# Shaping an antibody Fv against a GIY-YIG nuclease family protein

We began with an antibody Fv that had no settled way of sitting on its target, a GIY-YIG nuclease family protein from Flavobacteriaceae. Nothing was measured at the bench: every structure and outcome was a model's prediction.

The target: MPYCYILYSPSKNTYYTGFTQTDLTDRISKHNSGFYDKTYSSYCNDWTLYLSIECNDVNQAIKIEKHIKRMKSKVYITNLKKYPEMVDKLLDL

The starting design: VH: QVQLQESGPGLVKPSETLSLTCAVSGHSRTRRSSDGWIRQPPGRGLEWIGSILNKRLTSTNPSLKSRATISVDTSKNQFSLKLNSVTAADTAVYYCARSITDFIWYVYWGQGTLVTVSS VL: DIQLTQSPSFLSASVGDRVTIICRASQGIDNNLAWYQQKPGKAPKLLIYAGDILQSGVPSRFSGSGSGTEFTLTISSLQPEDFATYYCQQNLGSPFTFGQGTKVEIK

Predicted complex (target, then binder):
Amino acid sequence: MPYCYILYSPSKNTYYTGFTQTDLTDRISKHNSGFYDKTYSSYCNDWTLYLSIECNDVNQAIKIEKHIKRMKSKVYITNLKKYPEMVDKLLDL
Amino acid sequence: QVQLQESGPGLVKPSETLSLTCAVSGHSRTRRSSDGWIRQPPGRGLEWIGSILNKRLTSTNPSLKSRATISVDTSKNQFSLKLNSVTAADTAVYYCARSITDFIWYVYWGQGTLVTVSS
Amino acid sequence: DIQLTQSPSFLSASVGDRVTIICRASQGIDNNLAWYQQKPGKAPKLLIYAGDILQSGVPSRFSGSGSGTEFTLTISSLQPEDFATYYCQQNLGSPFTFGQGTKVEIK
């Protein structure tokens, strides 16, 4: 099941956006263990799930991930939780 | 109308496993639903136990030291809590709850069920 | 863990009073806060989500404000049915903690 996901690090007060076709819990554990060394996600080891968006296919997950990353905005990311219709619009891309 | 109903034994012996099921009617689980368990010891505040999103992504309160497992049965529109190795400190009213978005805003709640841990 | 501390823990007020309850987070949580009302013997009921959005079916005398580390629930004119305990909850990061609660008693 493909997902676009956003992680939050309490210690660094920062967000990370990614996608996966595999188990999202396992993916988060790998981020926290430094498995993806030399990525932005390796900056933190206390990632928690902020938001997950279940997608119909991997291409949708990639499109949504790229869109969120392109915005480069903490305000945009926090608004995704505040306004569910924003997630609905992303699923229509 | 959406209804959630907790079921399971009201009395559990120390060291055993507390097991509860929440049956949901009037709202089908969507891929954007998060199902959760919250407990409240008698006369005390609310404690988030854990939640499950998208059938597989679980998160549980570290204060429970990995004793809690949450699962979902989509075909029955049910979700469950197992809490291992219980003690008297686990005596509480247990609530099941469901969000209607990707977030943990619990819109639908069960009526609660008291589980007493006692010999 | 993100700690939420409510103030006051208990208050007594008259019908018609303006009541204010504060929830303070141990770190910035932007707008990731909800308020619930719980009457004796009942499950909690969602009042406010995302800091300031009123849940459908909740009377307009309830409002939420704040962001970051300090949030306020306001009841503009207290009614007899508002006797309850009020809880805040954050959903920024797991564990999704609750405040300790504020019991409002009508006098």
């Amino acid at each position: 099941m493909p997902y676009c996901y956003i992680l939050y690090s309490p210690s660094k007060n920062t967000y990370y956006t990614g996608f996966t076709q595999t188990d999202l819990t396992d993916r988060i554990s790998k981020h926290n263990s430094g498995f993806y060394d030399k990525t932005y996600s390796s900056y933190c080891n206390d990632w928690t799930l902020y938001l997950s968006i279940e997608c119909n296919d991997v291409n949708q997950a990639i499109k949504i991930e790229k869109h969120i990353k392109r915005m480069k905005s903490k305000v945009y990311i926090t608004n995704l939780k505040k306004y569910p219709e924003m997630v609905d619009k992303l699923l229509d891309l | 109308q959406v209804q959630l109903q907790e079921s399971g034994p009201g009395l559990v012996k120390p060291s055993e496993t507390l097991s509860l099921t929440c049956a949901v009617s009037g709202h089908s689980r969507t891929r954007r639903s998060s199902d959760g368990w919250i407990r409240q010891p008698p006369g005390r505040g609310l404690e988030w136990i854990g939640s499950i999103l998208n059938k597989r992504l679980t998160s549980t309160n570290p204060s429970l030291k990995s004793r809690a497992t949450i699962s979902v049965d989509t075909s029955k529109n049910q979700f469950s809590l197992k809490l291992n190795s219980v003690t008297a400190a686990d005596t509480a009213v247990y609530y099941c709850a469901r969000s209607i978005t990707d977030f943990i805003w619990y819109v639908y709640w069960g009526q609660g069920t008291l589980v007493t841990v006692s010999s | 863990d993100i700690q939420l501390t409510q103030s006051p823990s208990f208050l007594s007020a008259s019908v018609g009073d303006r009541v204010t309850i504060i929830c303070r987070a141990s770190q910035g949580i932007d707008n990731n806060l909800a308020w619930y009302q719980q009457k004796p013997g009942k499950a909690p009921k969602l009042l406010i989500y995302a800091g300031d959005i009123l849940q459908s079916g909740v009377p307009s005398r309830f409002s939420g404000s704040g962001s970051g580390t300090e949030f306020t629930l306001t009841i503009s004119s207290l009614q007899p049915e508002d006797f309850a305990t009020y809880y805040c909850q954050q959903n920024l990061g797991s564990p999704f903690t609750f405040g300790q609660g504020t019991k409002v008693e009508i006098k």

Binder residues carry HC or LC, for heavy or light chain, and are numbered sequentially along each chain rather than by an antibody scheme. Each mutant was made from, and compared with, the best design up to that point, the parent.

## 1. HC R32M + HC N54F

The first mutant put hydrophobic side chains in place of an arginine in CDR-H1 and an asparagine in CDR-H2, neither of which had assignable contacts. It ranked worse. Its placement was also uncertain, so the structure offered no explanation.

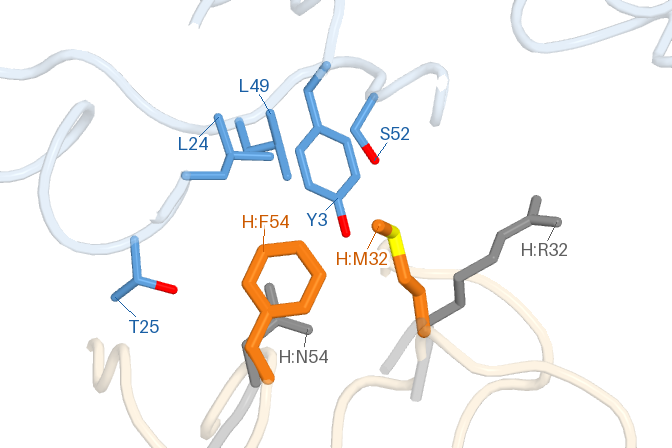
HC R32M + HC N54F near target Y3, L24 and L49, with the old binder laid onto the new pose (old side chains gray, new ones orange, target residues blue). Throughout, dashed lines are the polar contacts of just the one model drawn; only those that persist from model to model count as bonds in the text.

## 2. LC L92D

In CDR-L3, a leucine with no established partners became a negatively charged aspartate. This ranked worse than the parent. There was still no dependable pose to interpret, and the starting design stayed.

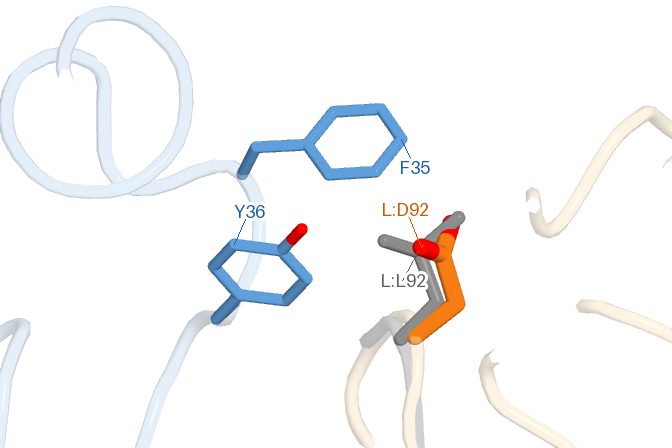
LC L92D near target F35 and Y36, with the old binder laid onto the new pose.

## 3. HC L57I + LC N91Y

Here a CDR-H2 leucine became isoleucine and a CDR-L3 asparagine became tyrosine. Neither old residue could be reliably placed against the target. The pair ranked better and became the parent.

Now we had an interface to look at. HC I57 rested on a hydrophobic patch of target Y3, L24 and L49, while LC Y91 lay against target K81 and made a backbone hydrogen bond to it. Isoleucine suits such a patch, and an aromatic ring can cover a lysine's hydrocarbon stem, so either change, or both, may have helped.

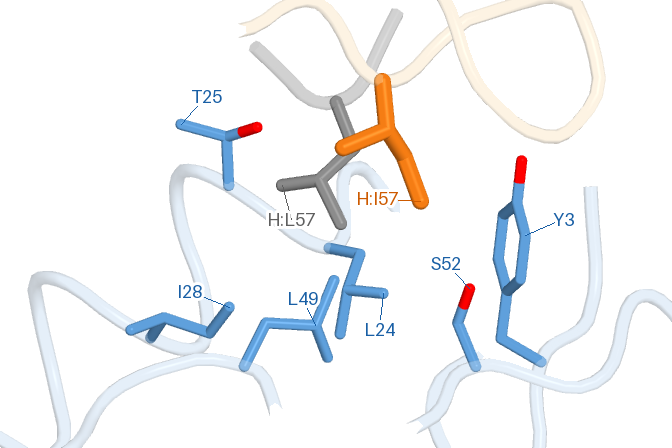
HC L57I among target Y3, L24, I28 and L49.

## 4. HC N54V

HC N54 touched target Y3 and E54, with a backbone hydrogen bond to Y3 and another hydrogen bond to S52. With valine there, the design ranked far worse and lost its defined pose. Valine's branched side chain cannot hydrogen-bond, which suggested that this spot preferred something compact and polar.

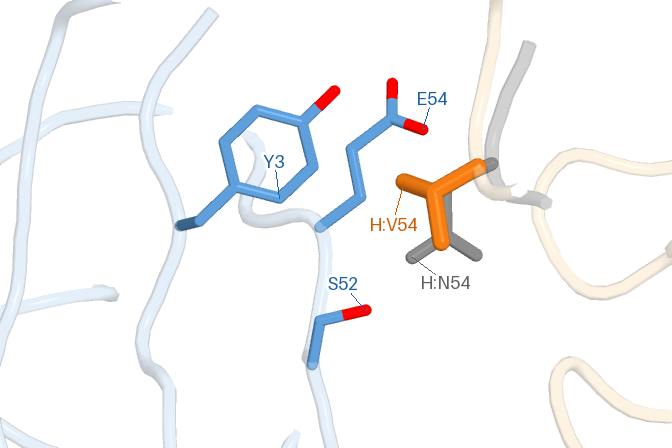
HC N54V beside target Y3, S52 and E54.

## 5. HC D102S

In CDR-H3, HC D102 only grazed target L51, S52, I53 and V87. Serine in its place ranked far worse, and the Fv could no longer be placed with confidence. Such faint contacts did not explain the drop; perhaps the aspartate supported the loop's shape.

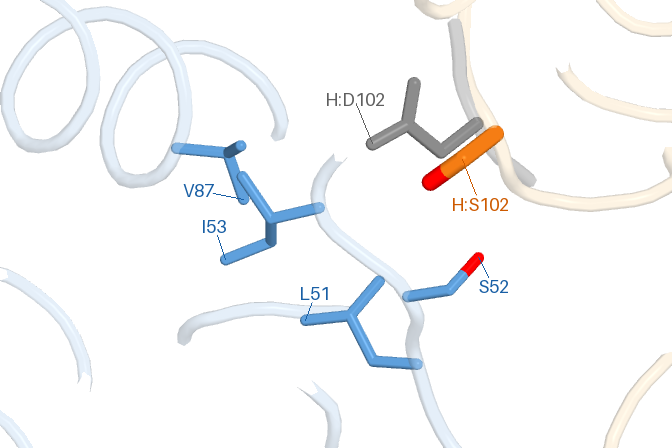
HC D102S near target L51, S52, I53 and V87, with the mutant laid onto the parent's pose.

## 6. HC R32V

Next, valine replaced HC R32, which leaned on target V87 and formed a salt bridge with D88. The result ranked far worse, with no clear docking position. Arginine offers a long stem ending in a positive charge, and the likely problem was that valine supplied neither the reach nor the charge.

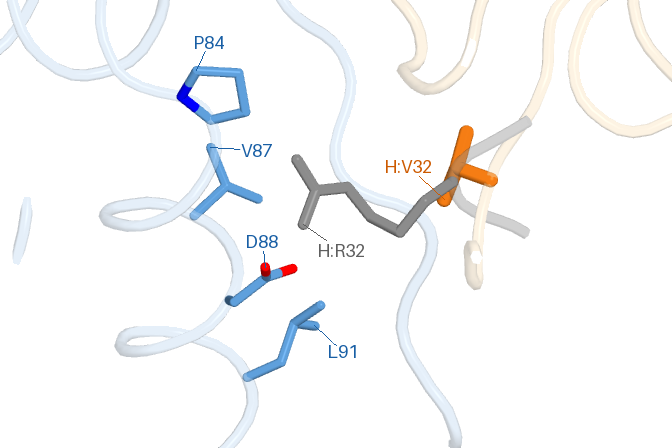
HC R32V with target P84, V87, D88 and L91.

## 7. HC R32G + HC F103D

Glycine replaced that same arginine, the partner of target V87 and D88, while aspartate replaced HC F103, which nestled among target L51, K81 and P84. Together they ranked far worse, leaving no trustworthy pose. Removing the salt bridge and putting a charge on a largely nonpolar surface were both plausible costs, but they could not be separated.

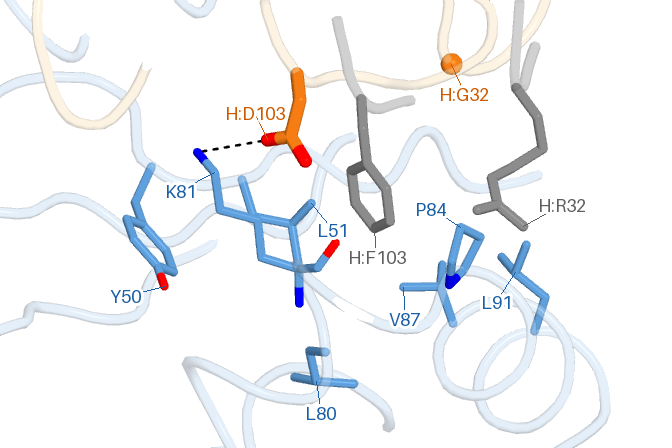
HC R32G + HC F103D with target L51, K81, P84 and V87.

## 8. LC I53R

In CDR-L2, LC I53 lay against target K82 and Y83. Changed to arginine, it gave a design that ranked about the same, and the parent was kept.

The arginine held both contacts, and added a hydrogen bond to the backbone of target K82 and a salt bridge with E85. Elsewhere, however, LC L92 lost its backbone hydrogen bond to target K81. The gains and the loss may have cancelled out.

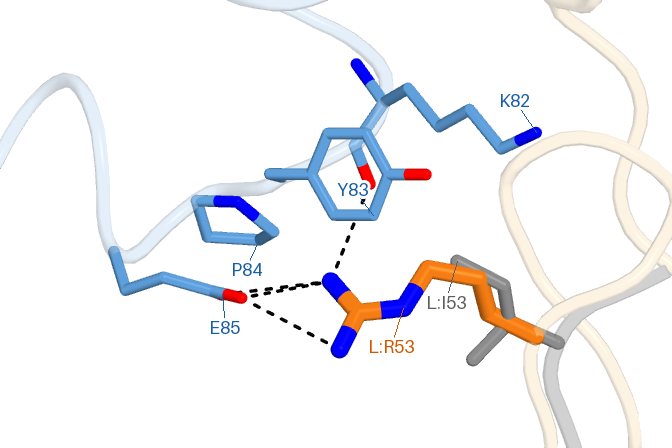
LC I53R alongside target K82, Y83, P84 and E85.

## 9. HC L53N + HC I57Y

Both changes fell in CDR-H2, where HC L53 brushed target L49 and S52, and HC I57 covered target Y3, L24 and L49. This mutant ranked far worse, and its position became uncertain. Tyrosine may have been too bulky for the patch, or asparagine may have unsettled the loop.

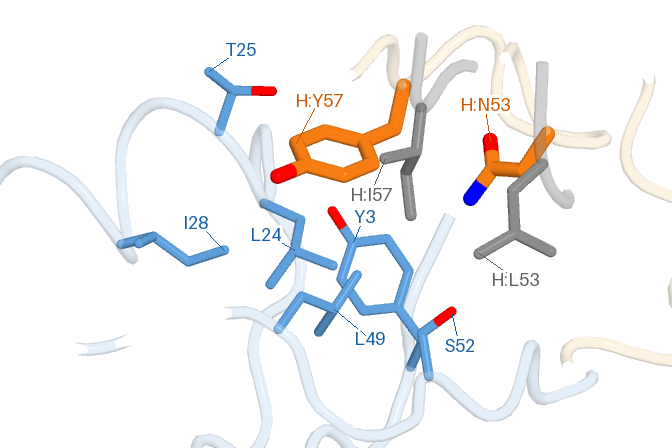
HC L53N + HC I57Y near target Y3, L24, L49 and S52.

## 10. HC R31Y

HC R31, in CDR-H1, ran along target E54 and hydrogen-bonded to N56. A tyrosine here ranked far worse and yielded no reliable pose. A flexible, positive side chain probably suited that acidic, polar neighborhood in a way a rigid ring could not.

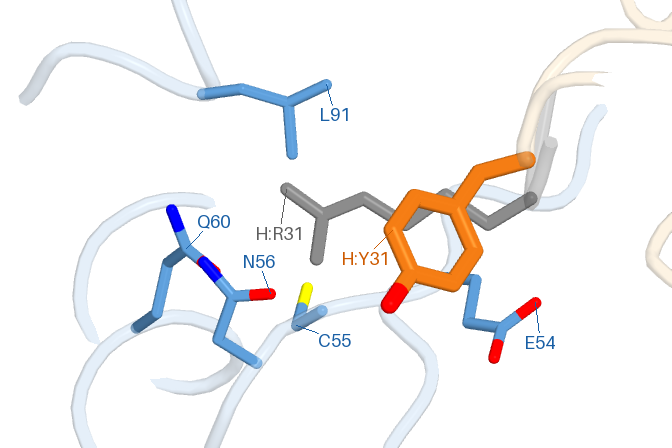
HC R31Y near target E54, C55 and N56.

## 11. HC F103K + LC Y91N

Lysine replaced HC F103, the ring against target L51, K81 and P84, and LC Y91, another partner of target K81, went back to asparagine. The combination ranked far worse, without a convincing placement. Both mutants that put a charge at HC 103 had now fared badly, hinting at a need for a hydrophobic residue, although each carried a second change.

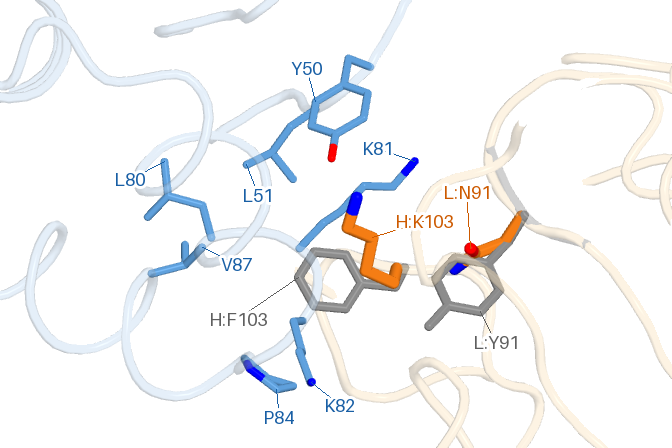
HC F103K + LC Y91N near target L51, K81 and P84, with the mutant laid onto the parent's pose.

## 12. LC D30N

In CDR-L1, LC D30 made only glancing contact with target Y50 and T78. Asparagine, similar in size but neutral, ranked better and was carried forward. It formed a hydrogen bond to target Y15. An amide can donate hydrogen bonds as well as accept them, which may have suited this tyrosine-rich surface.

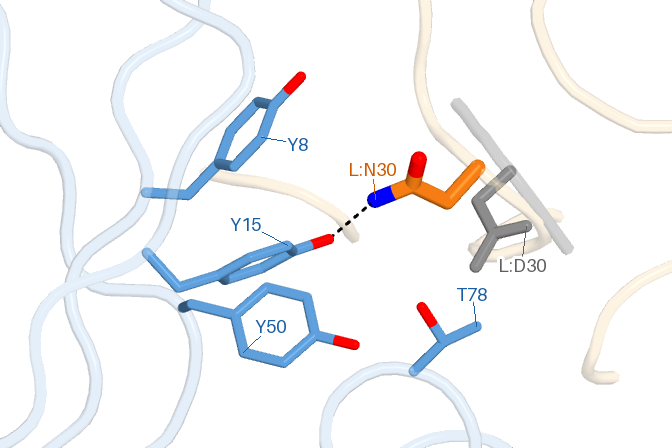
LC D30N among target Y8, Y15, Y50 and T78.

## 13. LC N32D

Two residues along came the opposite exchange, at an asparagine resting against target K81. The aspartate version ranked better and took over as parent.

LC D32 kept that contact and added a salt bridge with the lysine, while HC R31 gained a hydrogen bond to the backbone of target E54. The charge pair was the likely benefit: this aspartate had a positive partner, whereas the one at LC 30 had touched only neutral target residues.

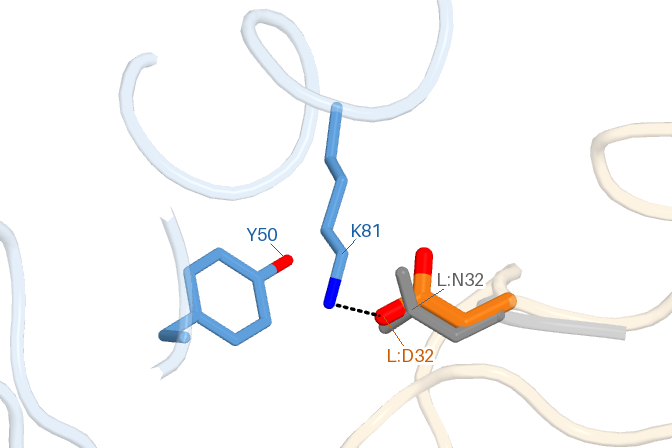
LC N32D beside target Y50 and K81.

## 14. HC N54R

In this parent, HC N54 touched only target E54. When it became arginine, the design ranked far worse.

Yet the arginine kept that contact and formed a salt bridge with the glutamate, so the contacts did not account for the result. Taken with valine, and with phenylalanine in an earlier pair, it suggested that asparagine's size or backbone preferences mattered to this loop.

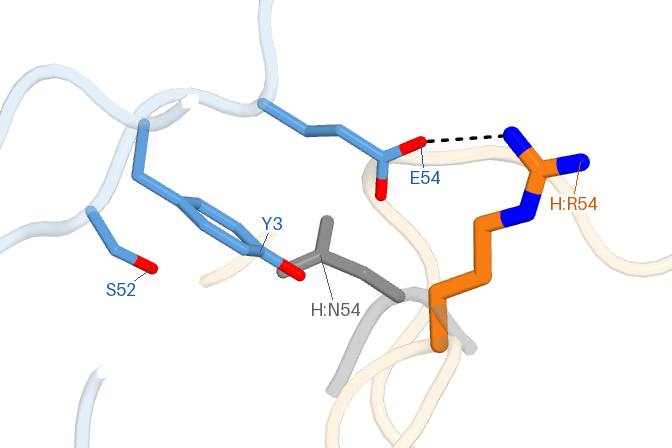
HC N54R with target Y3, S52 and E54.

## 15. LC I53R + LC L92F

Arginine again replaced LC I53, the neighbor of target K82 and Y83. Alongside it, phenylalanine replaced LC L92, which touched target Y8 and Y50 and made a backbone hydrogen bond to K81. This pair ranked better, and both changes were kept.

LC R53 retained the old contacts and again bonded to the backbone of target K82 and paired with E85. This time the LC 92 backbone bond survived, with the new ring against both tyrosines. Elsewhere, LC N30 gained a hydrogen bond to target Y50, HC F103 reached target L80, and HC R32 reached target L91. HC R31 lost its contact with target L91 and its bond to the E54 backbone.

Aromatic packing may have let the arginine's bonds pay off. But phenylalanine was never tried alone, and the parent had changed since arginine was, so the credit stayed with the pair.

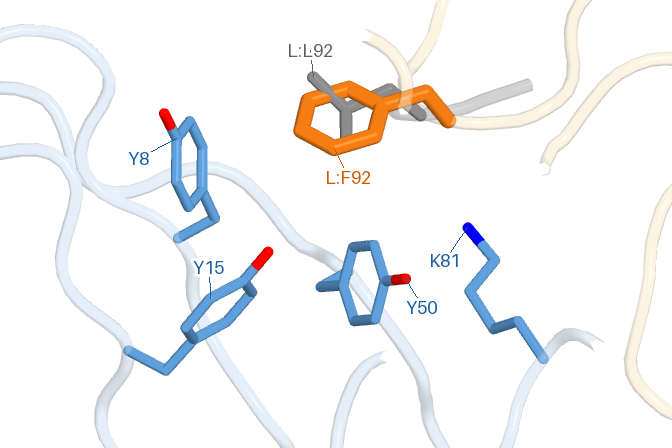
LC L92F among target Y8, Y15, Y50 and K81.

## The final design and what this target wants

The best design was HC L57I + LC D30N + LC N32D + LC I53R + LC N91Y + LC L92F. It ranked far better than the start, and its interface was predicted with confidence.

Its sequence: VH: QVQLQESGPGLVKPSETLSLTCAVSGHSRTRRSSDGWIRQPPGRGLEWIGSILNKRITSTNPSLKSRATISVDTSKNQFSLKLNSVTAADTAVYYCARSITDFIWYVYWGQGTLVTVSS VL: DIQLTQSPSFLSASVGDRVTIICRASQGINNDLAWYQQKPGKAPKLLIYAGDRLQSGVPSRFSGSGSGTEFTLTISSLQPEDFATYYCQQYFGSPFTFGQGTKVEIK

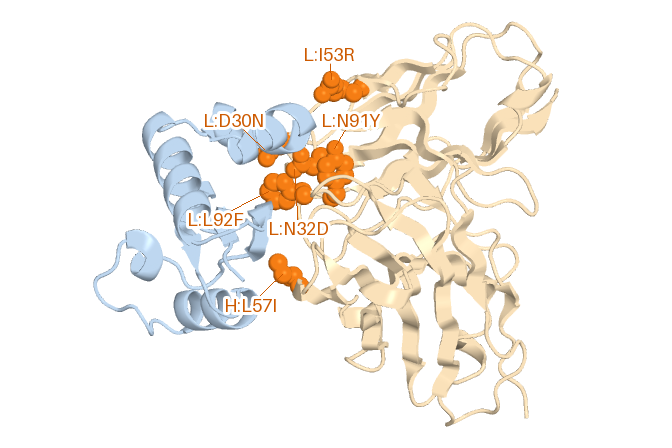
The whole final complex, with the target pale blue, the binder pale orange and the side chains that differ from the start as orange spheres.

So what did the predictions favor? Much of the interface gathered around the target's stretch from K81 to D88, where charges met their opposites. Acidic LC D32 and LC D52 paired with target K81 and K82, while basic LC R53 and HC R32 paired with target E85 and D88. Aromatic rings filled in around them: HC F103, HC W105 and LC Y49 surrounded target P84, and LC Y91 lay against target K81.

Beyond that stretch, the predictions favored a ring at LC 92 and a neutral amide at LC 30 for target Y8, Y15 and Y50. On the heavy-chain side, they favored a branched hydrophobic residue at HC 57 for target Y3 and L24, asparagine at HC 54, and arginine at HC 31 beside target E54 and N56.

They argued against replacing the arginines at HC 31 and HC 32, putting bulky or hydrophobic residues at HC 54 and, on the evidence of paired changes only, placing a charge at HC 103. They also advised caution in reading contacts: HC D102 hardly met the target yet was costly to replace, and a new salt bridge was no guarantee of better predicted binding.